# Shaping a minibinder against DM9-2

The target is DM9-2 from Digenea, or possibly one domain of it: MARIGHGVQVGLSWVHERDGRVPSNAIDAGCGVYIGRMNQNGDLLPGKVVPRLNQAYCAFGGREHSHHSYEVLCDTAAHRTNKCYSWENANNGHVPKNAIVAGLASDGSPLYVARAHINGERVVGKIHGGHHCGYFPYGGEEHSLHSYEVLVWREF

The starting design is a 68-residue minibinder: MSKKKLKLTVPPQDADDPDVDYSDPEVIEELKEQAIESMRRQGYDDADFDVEVDVYPGFYELTITIYQ

Predicted structure:
Amino acid sequence: MARIGHGVQVGLSWVHERDGRVPSNAIDAGCGVYIGRMNQNGDLLPGKVVPRLNQAYCAFGGREHSHHSYEVLCDTAAHRTNKCYSWENANNGHVPKNAIVAGLASDGSPLYVARAHINGERVVGKIHGGHHCGYFPYGGEEHSLHSYEVLVWREF
Amino acid sequence: MSKKKLKLTVPPQDADDPDVDYSDPEVIEELKEQAIESMRRQGYDDADFDVEVDVYPGFYELTITIYQ
Repeated sequence: MARIGHGVQVGLSWVHERDGRVPSNAIDAGCGVYIGRMNQNGDLLPGKVVPRLNQAYCAFGGREHSHHSYEVLCDTAAHRTNKCYSWENANNGHVPKNAIVAGLASDGSPLYVARAHINGERVVGKIHGGHHCGYFPYGGEEHSLHSYEVLVWREF
Repeated sequence: MSKKKLKLTVPPQDADDPDVDYSDPEVIEELKEQAIESMRRQGYDDADFDVEVDVYPGFYELTITIYQ
């Protein structure tokens, strides 16, 4: 028996891309910055795709890491529909119950997608389940921020 | 005739239940059925599907091939 409210969600999908490219149905996290995921040191990490810079980036181990190959989060819908996702404010490592799982740390913890601003620029990073902040790639470094928005499944 | 591939990250339905074997073939087949049903609701109601499931600690990854 299908469990629609608690089962598989196919409204978003990951599409392989490289060199800053994003598909036309890629989710814009704001200001032309997109949502990526990439492998770093055994972790599957959410991060940012920045077409203007021809790369994607993730935060790990105190550093910002660049990636030429990544997956982009896209809207799966075949037809025009209402968005199946939204951004919700959160803080101090908290995530809403309907947060989208976008990665996996090597410690087995889920990773969630977060966005924020650093120096007026849009960044996309990760919330590590059980930690106290979001981690964001910017300027060659991993930044810890206590206020952010989390990507969530939209409730109707 | 077209072919499209999608990847999805899906947490286990009952991740906190120690009695559930998340690699159980019957659990995997239920996941595939749920994914296909959800694809049809997303507007792919005249399509055929192949679904592959990779099991990881703490989640599944589904690769869905859509034939239209």

The site takes in the target's N-terminal loop and the strand after it (L12 to W14), the charged residues R37 and E71, a loop from T76 to H79, and a stretch from V101 to P110. All structures and changes in binding described here come from prediction, not measurement. Each step mutates the working design, meaning the best binder so far.

## The binder's helix and strands

What do Q42N in the binder's helix and F59I in its third strand do? Together they rank far better, and the variant becomes the working design. The starting binder could not be placed reliably, but now N42 rests against target V10 and forms a backbone hydrogen bond with target A78, while I59 grazes target V101, G103 and L104. The smaller side chains may fit more easily, though neither can be credited alone.

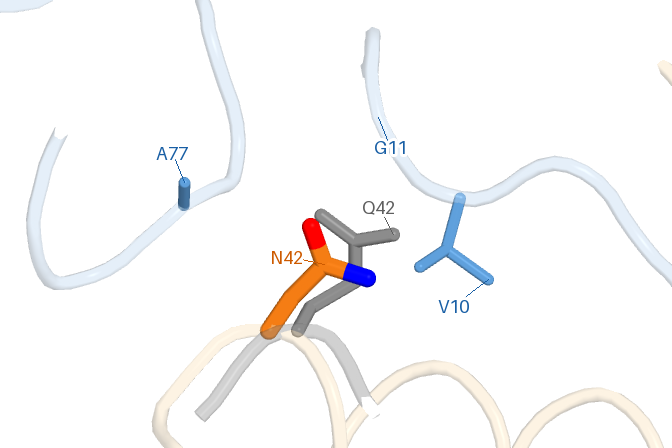
Q42N beside target V10, G11 and A77, with the old side chain gray, the new one orange and target residues blue. Dashes in these pictures mark polar contacts in a single prediction; the text counts only contacts that most of the models share.

How does the binder fare with L6P and K7S in the first strand and Q34R in the helix? It ranks far worse and docks differently. L6 had packed against target S13, and K7 had made a backbone hydrogen bond with target W14 and a salt bridge with target E71; neither replacement holds a contact. R34 only skims target I4, H6 and V8, where Q34 had packed against V8. Proline may disrupt strand pairing, but its share is not isolated.

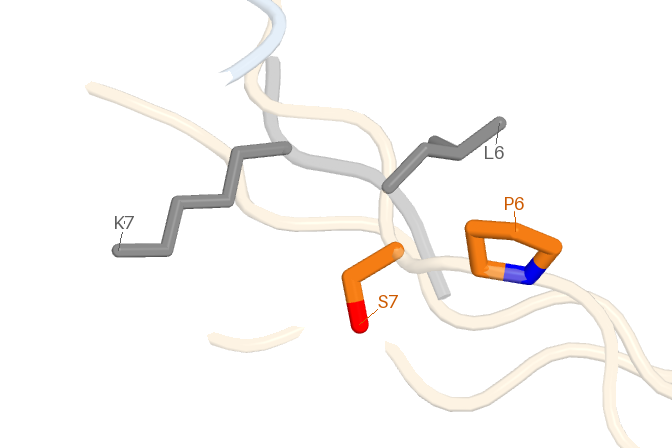
K7S and L6P, with the old binder laid onto the new pose.

What about K7F in the first strand, with Q13S and Y44F in the loops? This set is predicted to destabilize the complex greatly. The binder shifts, and position 7 again loses its bonds to target W14 and E71. S13 gives up target I4 and G5, while F44, lacking a hydroxyl, cannot hydrogen-bond to the backbone of target T76. New contacts, including a salt bridge from binder D16 to target K97, apparently do not compensate.

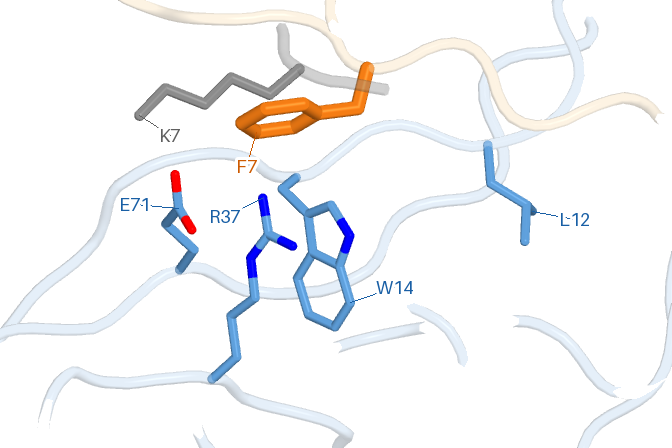
K7F with target L12, W14, R37 and E71.

Does S38A in the helix change anything? By itself, it ranks far worse. Alanine still lies against target V10 but lacks the hydroxyl that bonded to the backbone of target V8. Binder L31 and A35 also lose their packing on V8, suggesting that this hydrogen bond holds the target's loop against the helix.

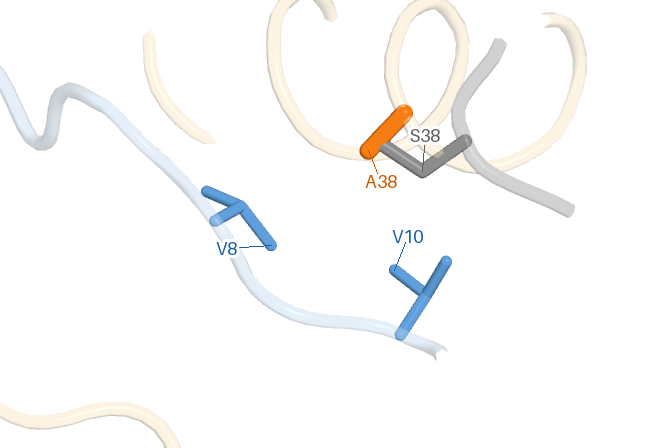
S38A with target V8 and V10.

What follows from K4S in the first strand, E30F in the helix and I59Q in the third strand? The variant ranks far worse and has no dependable placement. Binder K4 had no lasting contact, E30 merely brushed target R3, and I59 sat lightly against target V101, G103 and L104. Polar glutamine may suit that nonpolar patch poorly, though the other mutations could also be responsible.

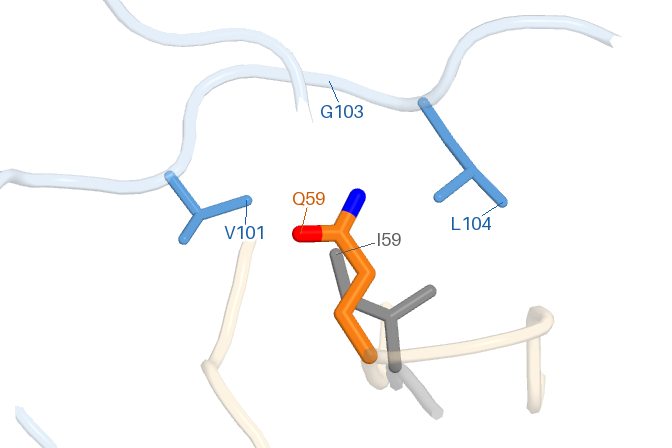
I59Q near target V101, G103 and L104, with the variant laid onto the earlier design's pose.

How does the helix respond to A35V? The prediction is a large destabilization. A35 had packed against target V8, whereas the valine variant finds no clear binding position. There is probably too little room for a branched side chain, and valine also favors helices less than alanine does.

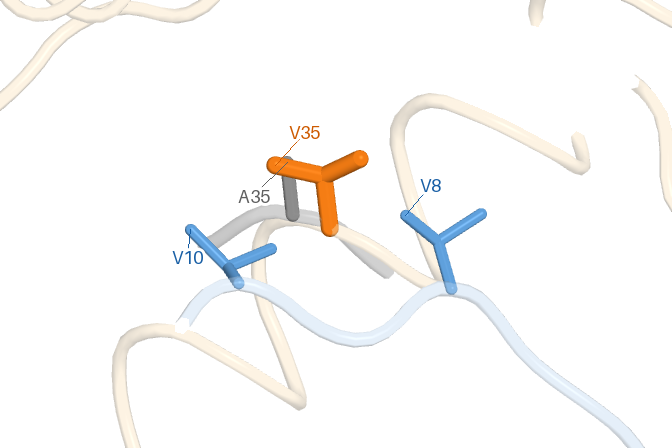
A35V with target V8 and V10.

What happens with Q13L in a loop and N42Q in the helix? The pair ranks far worse, and the docking becomes uncertain. Q13 had contacted target I4 and G5, and N42 had met target V10 and A78. Glutamine at 42 also occurred in the poorly placed starting design, which makes it a suspect, although this step cannot separate the two mutations.

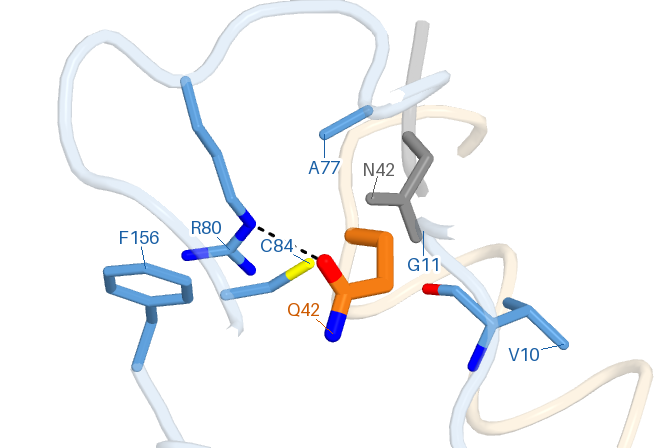
N42Q with target residues including V10, G11 and A77.

## Along the target's N-terminal loop and strand

What is the effect of T9L in the first strand, E30V in the helix and Y44Q in a loop? The ranking is about the same, so the working design stays. In a shifted pose, L9 trades threonine's contacts with target R37 and V101 for a backbone bond to target L12 and packing on L12, S13, W14, L73 and W153. V30 meets target I4, but Q44 loses tyrosine's hold on target T76 and A78. Gains and losses may cancel.

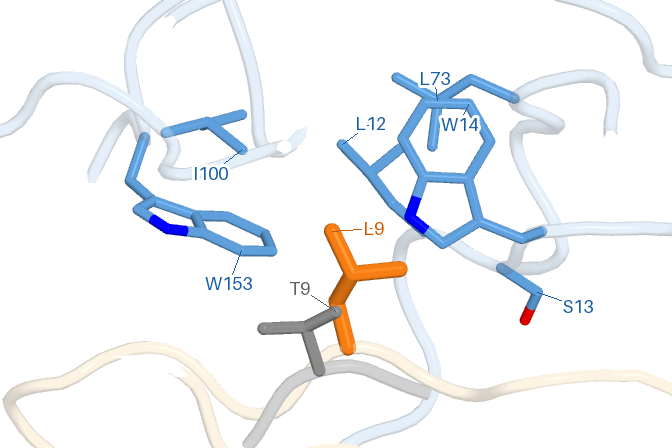
T9L with target L12, S13, W14, L73, I100 and W153, the old binder laid onto the new pose.

And Q13A alone? Predicted stability is essentially unchanged, and the mutation is not kept. Glutamine had packed against target I4 and bonded to the backbone of target G5. Alanine keeps the I4 contact and adds packing and a backbone hydrogen bond with target R3, so the longer side chain seems dispensable.

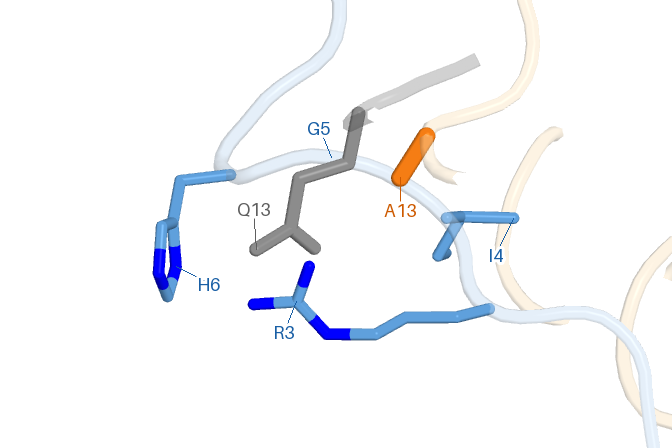
Q13A with target R3, I4, G5 and H6.

Where does E30L in the helix leave the binder? It ranks far worse, with no reliable docking. E30 had only a glancing contact with target R3, and valine was tolerated here alongside other mutations, so the contacts do not explain this result.

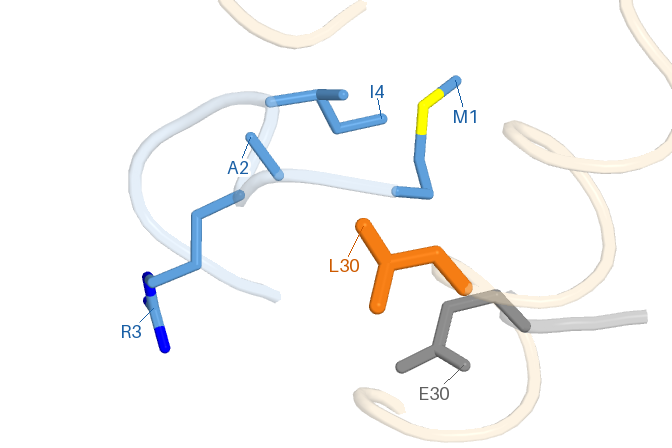
E30L with target M1, A2, R3 and I4.

## The binder's loops and the flanks of the site

What comes of V10L in the binder's first strand, with P11A and G58S in its loops? The trio is predicted to stabilize the complex and is carried forward. L10 packs against target V8, which valine had scarcely reached, and A11 keeps proline's contact with target V101. Where glycine had no steady partner, S58 bonds to the backbone of target G108 and rests on target P110. Binder Y56 also gains target L104, while Q13 lets go of target I4 and G5. Both the packing and the new hydrogen bond may contribute.

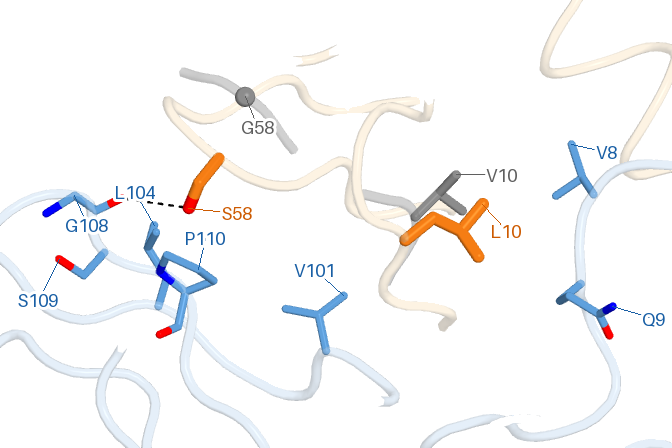
V10L and G58S with target residues including V8, L104, G108 and P110.

How do N42Q in the helix, S58K in a loop and I59F in the third strand compare? They rank far worse than the new working design. K58 loses the hydrogen bond to target G108, and F59 keeps target L104 but loses target V101. Q42 retains the backbone bond to target A78 and even adds packing on target V10 and A77, so added contact at one position does not guarantee a better design.

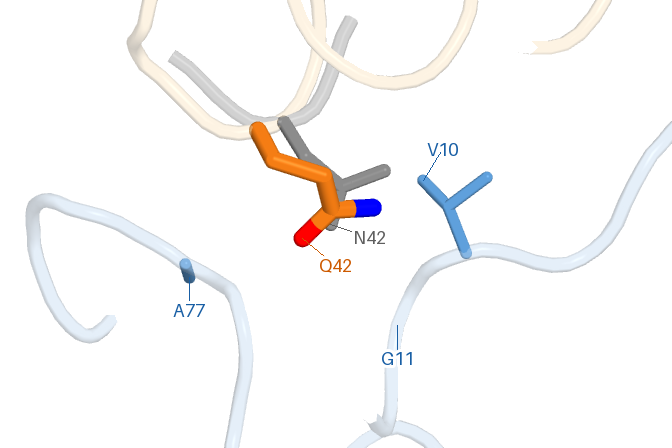
N42Q with target V10, G11 and A77.

What does R41A do in the helix? It leaves the ranking about level and is not adopted. Arginine's hydrogen bond to the backbone of target H6 disappears, while binder L8 gains packing on target S13. That bond appears either minor or easily offset.

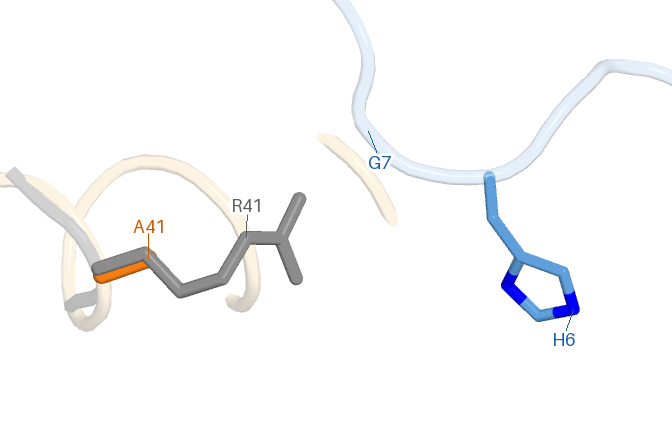
R41A with target H6 and G7.

What if the helix takes A35S and R41D, and the third strand takes E61Y? A much less stable complex is predicted, with no well-defined pose. A35 had lain close to target V8 and V10, R41 had bonded to target H6, and E61 had formed a salt bridge with target R37. Losing that charge pair or putting a hydroxyl beside the valines could be costly, and aspartate at 41 may also contribute.

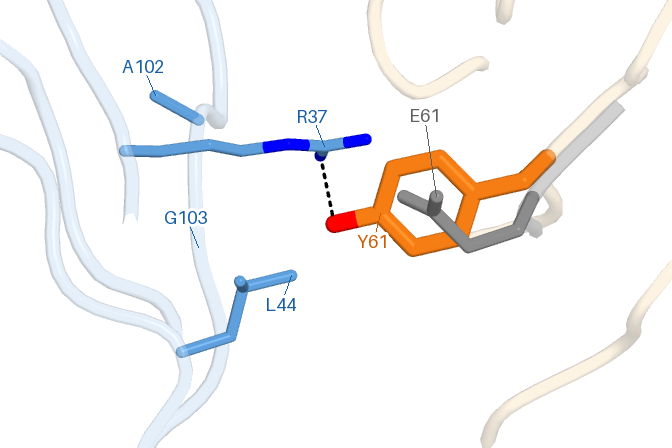
E61Y with target R37, L44, A102 and G103.

How does L6V in the first strand combine with R41L in the helix? The result ranks far worse. V6 still packs against target S13, L41 loses the bond to target H6, and binder S58 slips off target P110. Since R41A shed the same bond without a clear penalty, these contacts hardly account for so large a drop.

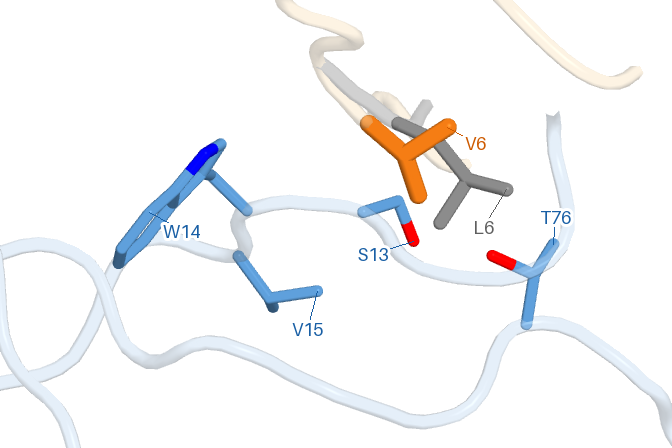
L6V with target S13, W14, V15 and T76.

Does the loop mutation Q13Y matter? It ranks about the same, so glutamine stays. Tyrosine packs against target M1, where glutamine had only brushed target M1 and R3. A chain end is often mobile, which may be why this contact earns little.

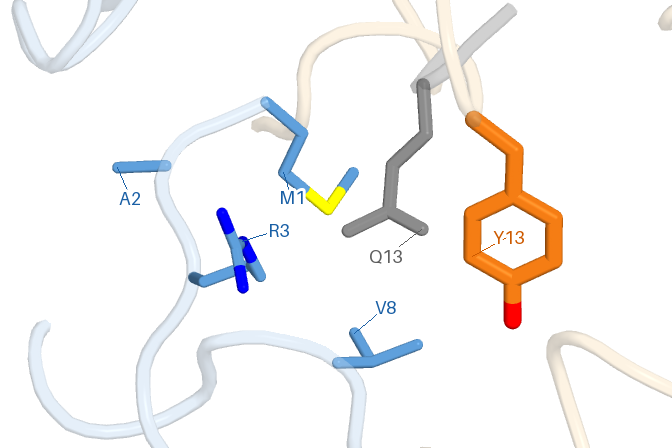
Q13Y with target M1, A2, R3 and V8.

## The helix end and the target's A77 loop

What does N42I bring to the end of the helix? It ranks better and joins the working design. In the preceding design, N42 held only its backbone hydrogen bond with target A78. Isoleucine keeps that bond and adds packing on target V10 and A77, nonpolar neighbors that plausibly favor a hydrocarbon side chain over an amide.

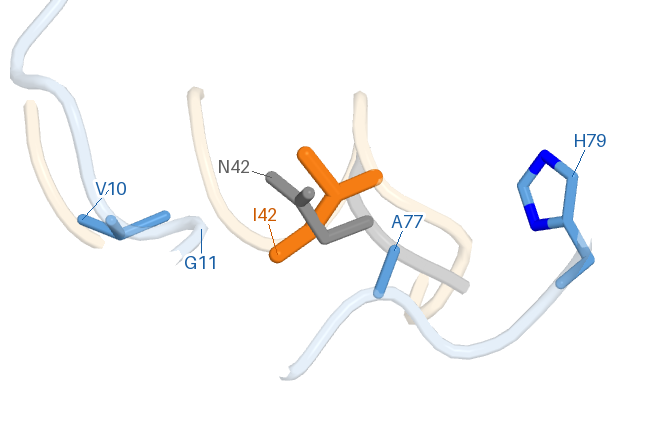
N42I with target V10, G11, A77 and H79.

And I42V at the same position? It is predicted to destabilize the complex, so isoleucine remains. Valine reaches the same target residues, but binder L6 loses target T76 and binder L31 loses target V8. Being one carbon smaller, valine may fill the space less well and alter how the binder sits.

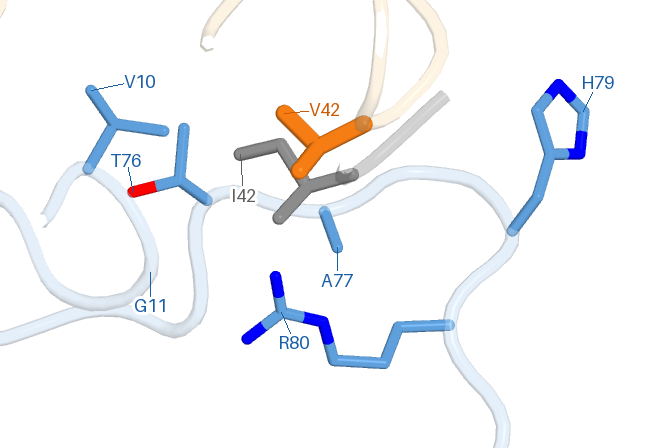
I42V with target residues including V10, T76 and A77.

## The whole interface

The best design carries V10L, P11A, Q42I, G58S and F59I. It ranks far better than the start, and its interface is predicted with confidence.

Its sequence is: MSKKKLKLTLAPQDADDPDVDYSDPEVIEELKEQAIESMRRIGYDDADFDVEVDVYPSIYELTITIYQ

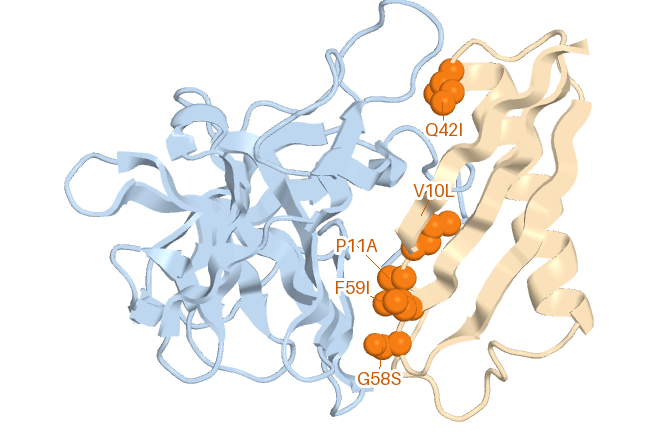
The final complex, with the target pale blue, the binder pale orange and side chains that differ from the start as orange spheres.

The predictions favor a binder that surrounds target V8 and V10 with mostly nonpolar side chains, here binder L8, L10, L31, M39 and I42. Single mutations give the clearest guidance: serine at 38 to bond to the target's backbone, a small alanine at 35, and isoleucine over asparagine or valine at 42. Glutamate at 30 is also much preferred to leucine, for unclear reasons.

Combined mutations give less certain support to the rest. They favor a first strand with leucine at 6 and lysine at 7, the latter pairing with target W14 and E71. They also point to tyrosine at 44 and serine at 58 for the backbones of target T76 and G108, isoleucine at 59 for target V101 and L104, and glutamate at 61 for target R37.

Binder positions 13 and 41 are more forgiving, as both accept alanine. The predictions argue against removing the hydroxyl at 38 or adding bulk at 35 and, more tentatively, against proline at 6, glutamine at 42, and phenylalanine or glutamine at 59.